Target sequence, a tetratricopeptide repeat protein from Enterobacterales (possibly a single domain): SWIDQGVNLDEGMKMIRRAVDQRPDDGYIVDSLGWAYYRIGNFEEATKHLERAIDLKPEDPTINDHLGDAYWRVGRKLEARFQ

Starting binder, a nanobody (VHH): QVQLQESGGGLVQPGGSLRLSCAASGRTFSRFIASWFRQAPGKEREFVAVAFSRRNYTFYADSVQGRFTVSRDDAKNTVYLQMNSLKPEDTAVYYCAIGEFGPGSVNADYWGQGTQVTVSA

Predicted structure:
């Protein structure tokens, strides 16, 4: 089950990355990639992609919420590592 | 290669203010996460503040919240730390750090040499 879950997550990420490759300027698809990274705990990659998504859709409230969440996690991680 | 140079440290009385600068050379700051850390004598290095590349989002350690302000001037490849209402416990060597490429890096890939801040009566 653990291995199957890992494979399923990898397949999901591959599908999202393929979608981004096909439509790299679709802000909602790029947001989906960033949020997927957030959900697996890779806040650095999440921030990277969510910043790209907000560049594409600056006023979108969902993307802005996602980016704020990712930034907060990055800040917490920095604080925890260096306290 | 990126080189970081801190400046603006010095001796100040409690309640005083200082502004630290961190200038980068070699690459532009526009895609870096820029942060400040400090290390007091006999203590471990601790996080102070971080400035992200979008939305002017900043995050501060509890001990400096409301007194310190981090900002960036991407045109000058410089990040600043404005320190107000300084206390003796703020005495430390302050380090500037940046993540190597693109937004989202939490690891400090490049560090400056540090600048001494001393707050004493």
């Amino acid at each position: 089950s653990w291995i199957d879950q890992g494979v399923n997550l990898d397949e999901g990420m591959k599908m999202i990355r393929r979608a981004v490759d096909q439509r790299p300027d679709d802000g909602y698809i790029v947001d989906s990639l960033g949020w997927a990274y957030y959900r697996i705990g890779n806040f650095e990659e999440a921030t990277k992609h969510l910043e790209r998504a907000i560049d594409l859709k600056p006023e979108d409230p969902t993307i802005n919420d996602h980016l704020g969440d990712a930034y907060w996690r990055v800040g917490r991680k920095l604080e925890a590592r260096f306290q | 290669q990126v080189q970081l140079q801190e400046s603006g440290g010095g001796l100040v009385q409690p309640g005083g203010s200082l502004r630290l600068s961190c200038a980068a050379s070699g690459r532009t700051f526009s895609r870096f996460i820029a942060s400040w850390f400090r290390q007091a004598p006999g203590k471990e290095r601790e996080f102070v503040a971080v400035a992200f590349s979008r939305r002017n989002y900043t995050f501060y350690a509890d001990s400096v919240q409301g007194r310190f302000t981090v900002s960036r001037d991407d045109a000058k490849n410089t990040v600043y730390l404005q320190m107000n209402s300084l206390k003796p416990e703020d005495t430390a060597v302050y380090y500037c750090a940046i993540g190597e490429f693109g937004p989202g890096s939490v690891n400090a890939d490049y560090w400056g040499q540090g600048t001494q801040v001393t707050v004493s009566a």

The site was largely helical. Binder CDR2 lay against target Y71, W72 and V74 and made polar contacts with target E51 and D55. Framework residues F37 and F47 together covered target L78, E79 and F82, while CDR3 reached target E44, V74 and R81. Numbering is sequential along each chain and follows no antibody scheme.

All structures and outcomes were computed rather than measured, so every effect on binding is a prediction.

## Mutant 1: F52->Y

Binder F52, in CDR2, rested against target Y71 and V74. Weaker binding was computed for F52->Y than for the starting design, which remained the current lead. The mutant could not be placed reliably on the target. The added hydroxyl may have been hard to accommodate in this nonpolar contact.

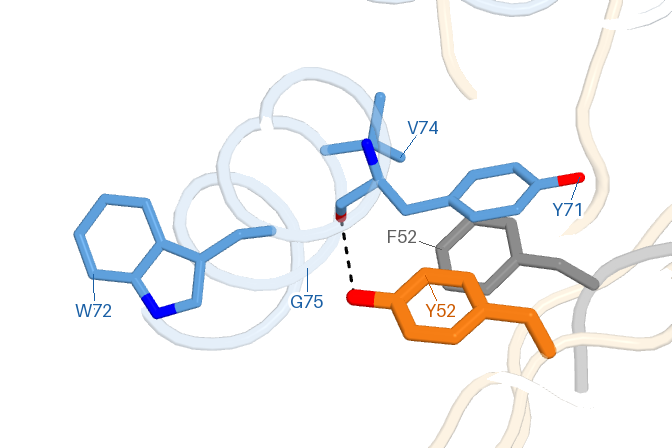
F52->Y, with the old side chain in gray, the new one in orange and target Y71, W72, V74 and G75 in blue. The close-ups each come from a single predicted structure, whose polar contacts are dashed; the text goes by what most predictions agree on, which may be fewer bonds.

## Mutant 2: D109->E

Binder D109, in CDR3, had no persistent contact with the target. Following D109->E, the modelled complex was more stable, and this mutant became the current lead. E109 made no lasting contact either, but binder R54 now lay against target I54 and Y71, and binder F101 against target E44. Any benefit of the longer side chain therefore appeared indirect.

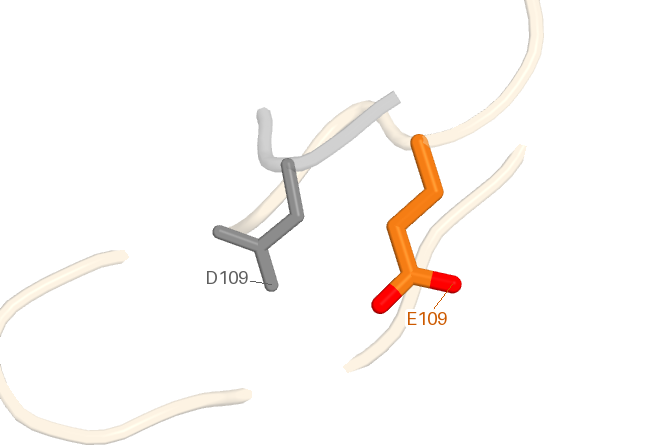
D109->E, with no target residue near enough to be drawn.

## Mutant 3: R54->I

Binder R54, in CDR2, formed a salt bridge with target D55, touched target E51, I54 and Y71, and hydrogen-bonded to Y71 through its backbone. With R54->I engineered in, the nanobody was predicted to be a far looser partner, and the current lead was kept. No dependable binding geometry emerged. Isoleucine has neither the charge nor the reach of arginine, both of which probably suited this acidic patch.

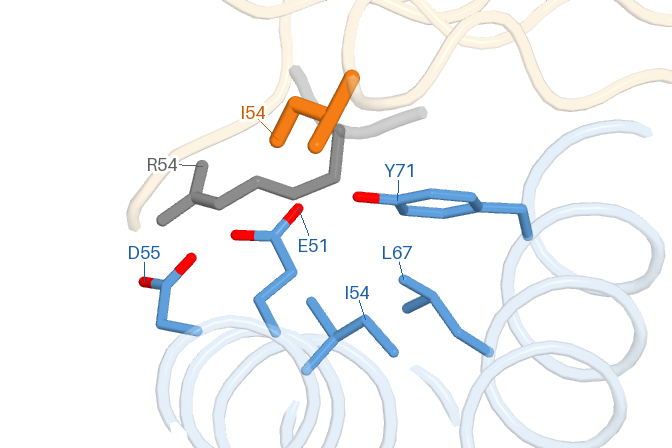
R54->I beside target E51, I54, D55, L67 and Y71.

## Mutant 4: R55->Y

Binder R55, also in CDR2, donated a hydrogen bond to the backbone of target P58. Much weaker binding was computed for R55->Y, and the substitution was dropped. The mutant's position on the target was uncertain. A rigid ring may have been unable to reach the backbone as the flexible arginine did.

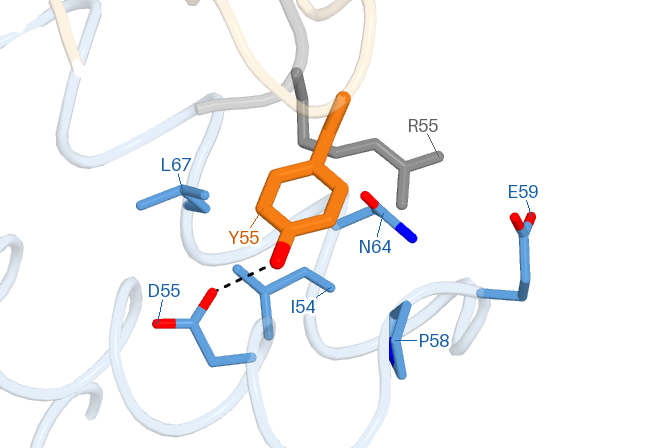
R55->Y near target D55, P58, E59 and N64.

## Mutant 5: F52->Y

F52->Y was tested again, now alongside E109, with binder F52 still contacting target Y71 and V74. Following the substitution, the predicted complex was far less stable than that of the current lead, so F52 stayed. Again there was no trustworthy placement, consistent with a site that tolerated the hydroxyl poorly.

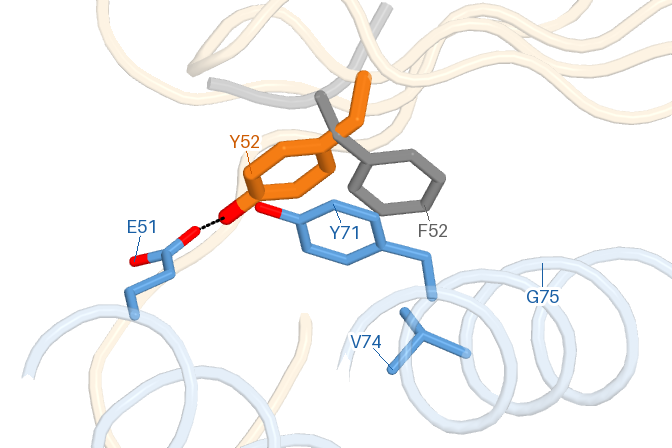
F52->Y beside target E51, Y71, V74 and G75.

## Mutant 6: R54->D and Y57->K

In CDR2, binder R54 paired with target D55, and binder Y57 lay over target G68 and Y71. With R54->D and Y57->K built in, the nanobody was expected to be a much looser partner, and neither was retained. The model settled on no clear arrangement. Aspartate could have been repelled by target E51 and D55, and lysine removed an aromatic contact, but the effects could not be separated.

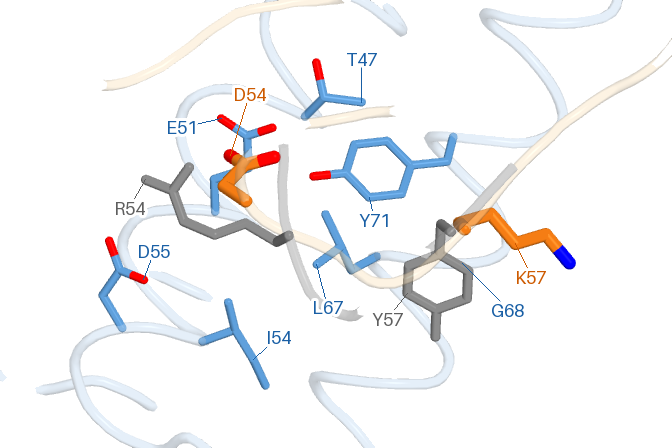
R54->D and Y57->K laid onto the earlier design's pose, near target E51, D55, G68 and Y71.

## Mutant 7: N107->L

Binder N107, in CDR3, had hydrogen-bonded to target R81 in the starting design but had no consistent partner in the current lead. Tighter binding was computed for N107->L, which joined D109->E in the current lead. L107 nestled against target L78, a contact that binder V106 gave up, and binder F101 gained target K48 and E51. Leucine plausibly matched the nonpolar surface at L78 better than asparagine had.

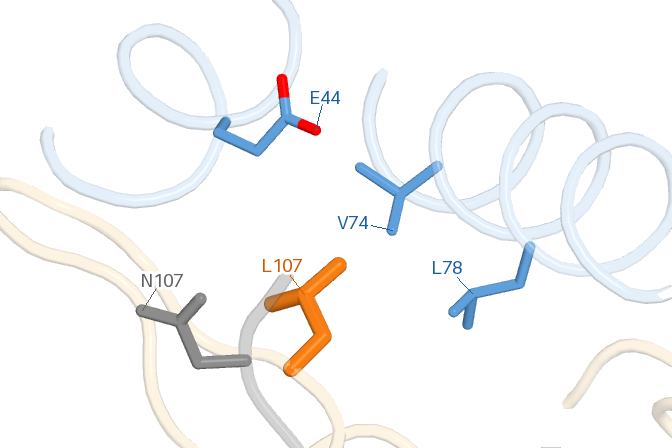
N107->L with target E44, V74 and L78.

## Mutant 8: R54->V and G99->P

Binder R54 now touched target L67 as well as its earlier partners, whereas binder G99, in CDR3, had no regular target contact. Following R54->V and G99->P, the modelled complex was far less stable, and both were discarded. V54 kept target E51, L67 and the backbone hydrogen bond to Y71, but lost the D55 salt bridge and the packing against I54 and Y71. Binder A61 and D62 also lost contacts with target E79, as did binder F101 with target T47. The missing salt bridge was a likely cause, although proline may also have strained CDR3.

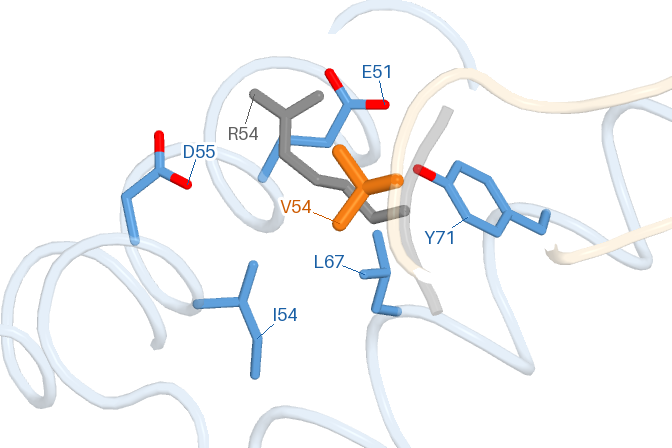
R54->V beside target E51, I54, D55, L67 and Y71.

## Mutant 9: F52->V and P103->Y

Binder F52 sat against target Y71 and V74, while binder P103, in CDR3, only grazed target K48. Carrying F52->V and P103->Y, the nanobody was predicted to be a far looser partner, and the current lead stood. Its contacts could not be assigned with confidence. Valine may have underfilled the space left by the ring, though the new tyrosine could also have been responsible.

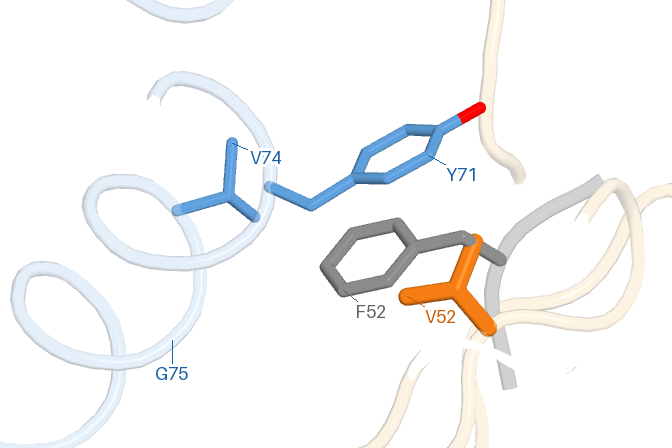
F52->V next to target Y71, V74 and G75.

## Mutant 10: V106->S

Binder V106, in CDR3, no longer contacted the target consistently. Weaker binding was computed for V106->S, so valine was kept. Serine found no partner, while binder R54 lost target I54 and L67, and binder A61 lost target E79. Local contacts did not explain the result, though valine may have supported the loop's shape.

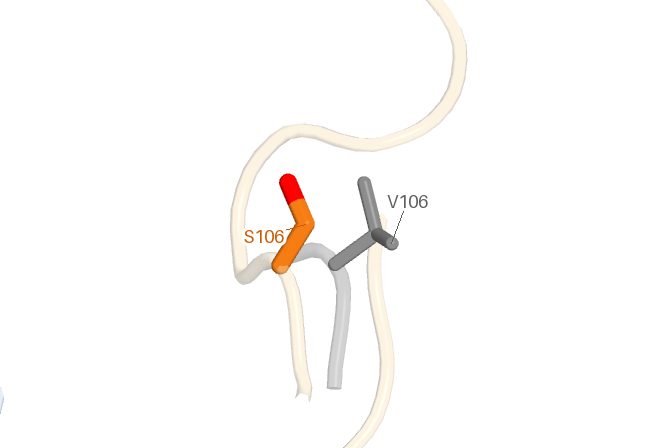
V106->S, with no target residue close enough to appear.

## Mutant 11: R54->V

R54->V was next made alone, replacing the binder arginine that bridged to target D55 and lay along E51, I54, L67 and Y71. Following this substitution, the predicted complex was much less stable, and R54 was retained. No reliable pose was found. Valine was thus damaging even without G99->P, and every replacement tried here pointed to a need for a long, positively charged side chain.

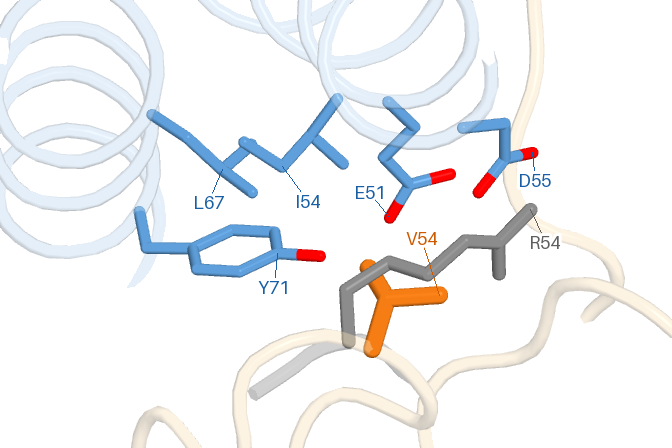
R54->V laid onto the earlier design's pose, with target E51, I54, D55, L67 and Y71.

## Mutant 12: F59->L

Binder F59, in CDR2, spanned target W72, G75, R76 and E79. With F59->L introduced, the nanobody was expected to be a looser partner, and the current lead was unchanged. Leucine reached only W72 and G75. Binder F47 lost its backbone hydrogen bond with target F82, binder A61 left target E79, and binder R55 moved from target P58 to N64 and L67. Either the smaller side chain's reduced coverage or these wider shifts could have accounted for the decline.

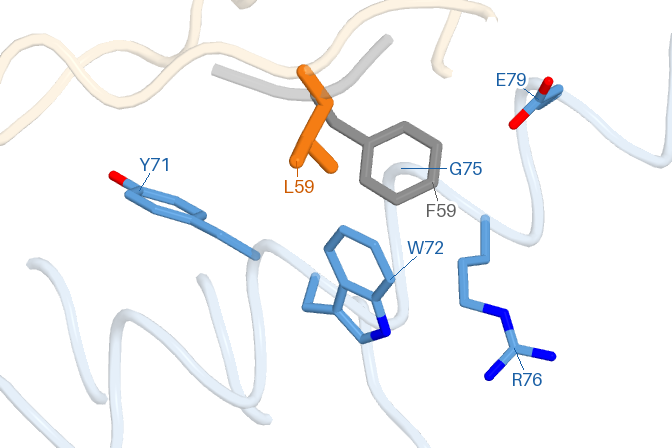
F59->L among target Y71, W72, G75, R76 and E79.

## Mutant 13: R55->I

In the current lead, binder R55 still hydrogen-bonded to the backbone of target P58. Far weaker binding was computed for R55->I, which was not carried forward. The complex had no well-defined geometry. Together with R55->Y, this suggested that the position called for a long, flexible hydrogen-bond donor, and perhaps a positive charge.

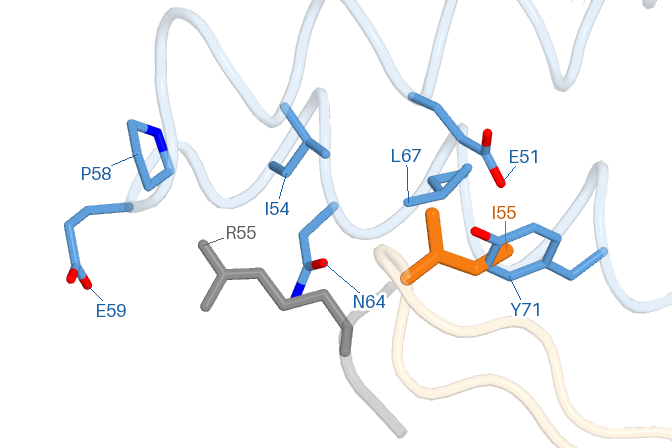
R55->I laid onto the earlier design's pose, near target P58, E59, N64 and L67.

## Mutant 14: Y57->V and F101->D

Binder Y57 covered target L67, G68 and Y71 and hydrogen-bonded to the backbone of N64. Binder F101, in CDR3, contacted target E44, T47, K48, E51 and V74. Following Y57->V and F101->D, the modelled complex was far less stable, and both were rejected. The mutant could not be positioned with confidence. Losing either ring, or placing aspartate near target glutamates, may have been costly, but neither substitution was tested alone.

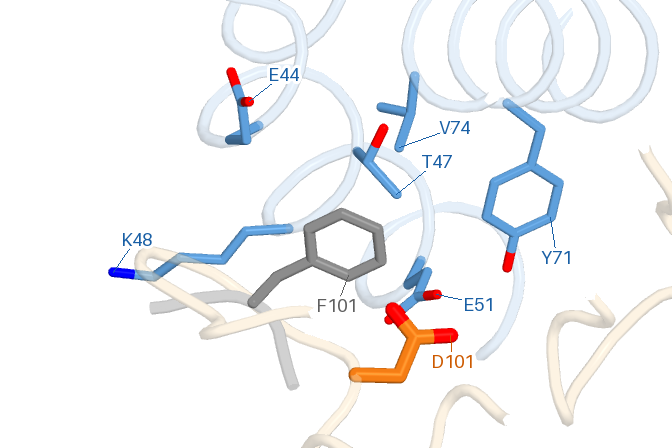
F101->D laid onto the earlier design's pose, with target E44, T47, K48, E51 and V74.

## Mutant 15: S105->G and A108->N

In CDR3, binder S105 brushed target E44, and binder A108 had no sustained contact. With S105->G and A108->N engineered in, the nanobody was predicted to be a tighter partner, and both entered the current lead. The G105 backbone hydrogen-bonded to target E45, while N108 remained without a steady partner. Binder R45 gained target F82, and binder R55 switched from target P58 to N64. Binder F47 lost its backbone bond to target F82, and binder Y57 left target G68. Glycine may have let the loop approach E45, but its contribution was not isolated.

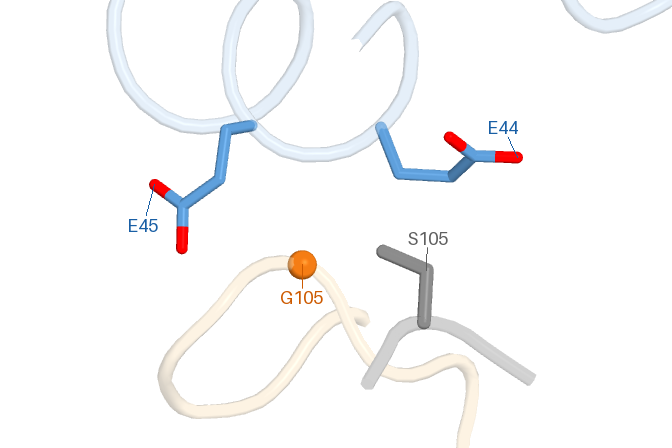
S105->G with the old binder laid onto the new pose, beside target E44 and E45.

## Mutant 16: F59->L

F59->L was repeated in the new current lead, where binder F59 still touched target W72, G75, R76 and E79. Essentially unaltered binding was computed, and F59 was kept. Leucine again reached only W72 and G75, but binder D62 no longer sat close to the like-charged target E79. That relief may have offset the lost packing, and the F47 backbone bond forfeited in mutant 12 was already absent.

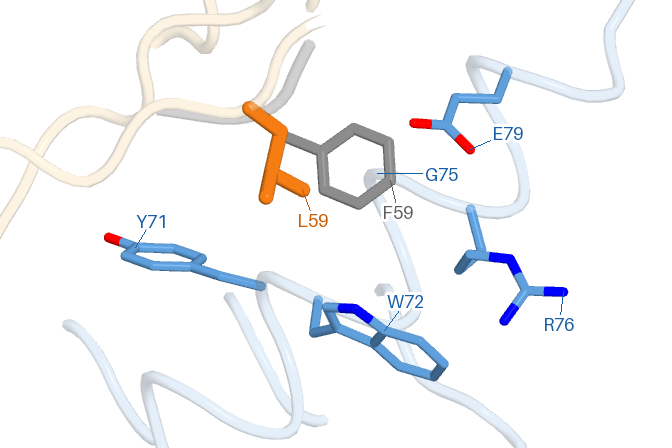
F59->L beside target Y71, W72, G75, R76 and E79.

## The best design and the target's preferences

Mutant 15 was the best design overall. It carried S105->G, N107->L, A108->N and D109->E, and its predicted binding was far better than that of the starting nanobody.

Final sequence: QVQLQESGGGLVQPGGSLRLSCAASGRTFSRFIASWFRQAPGKEREFVAVAFSRRNYTFYADSVQGRFTVSRDDAKNTVYLQMNSLKPEDTAVYYCAIGEFGPGGVLNEYWGQGTQVTVSA

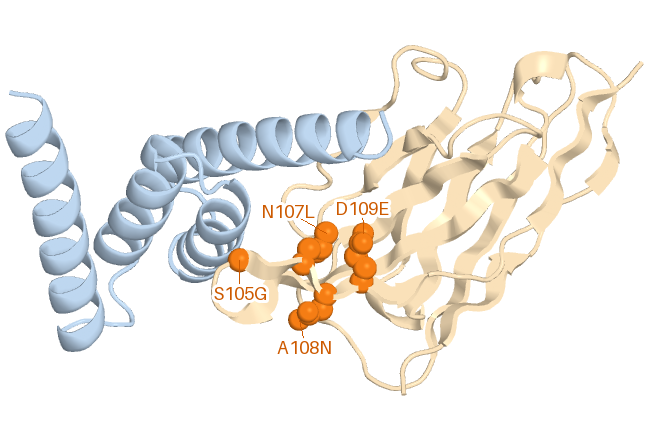
The final complex, with the target in pale blue, the binder in pale orange and side chains that differ from the start as orange spheres.

In this confidently modelled interface, binder F37, R45 and W111 surrounded target F82, and binder F47 and V50 covered target L78. The backbone of binder G102 hydrogen-bonded to target K48, and those of G104 and G105 to target E45. Binder E109 now formed a salt bridge with target R81, whereas L107 no longer made a steady contact.

The predictions favored keeping CDR2 intact: phenylalanine at binder position 52 against target Y71 and V74, arginine at 54 for the acidic patch at target E51 and D55, and arginine at 55 to reach the target backbone. Aromatic residues at binder positions 57 and 101 also appeared useful, although they were changed only in pairs, and the preference for phenylalanine over leucine at 59 depended on the background. The predicted gains all came from CDR3, with glutamate at 109, leucine at 107, and glycine at 105 together with asparagine at 108. The predictions argued against a hydroxyl at 52, short nonpolar or acidic residues at 54, tyrosine or isoleucine at 55, and serine at 106.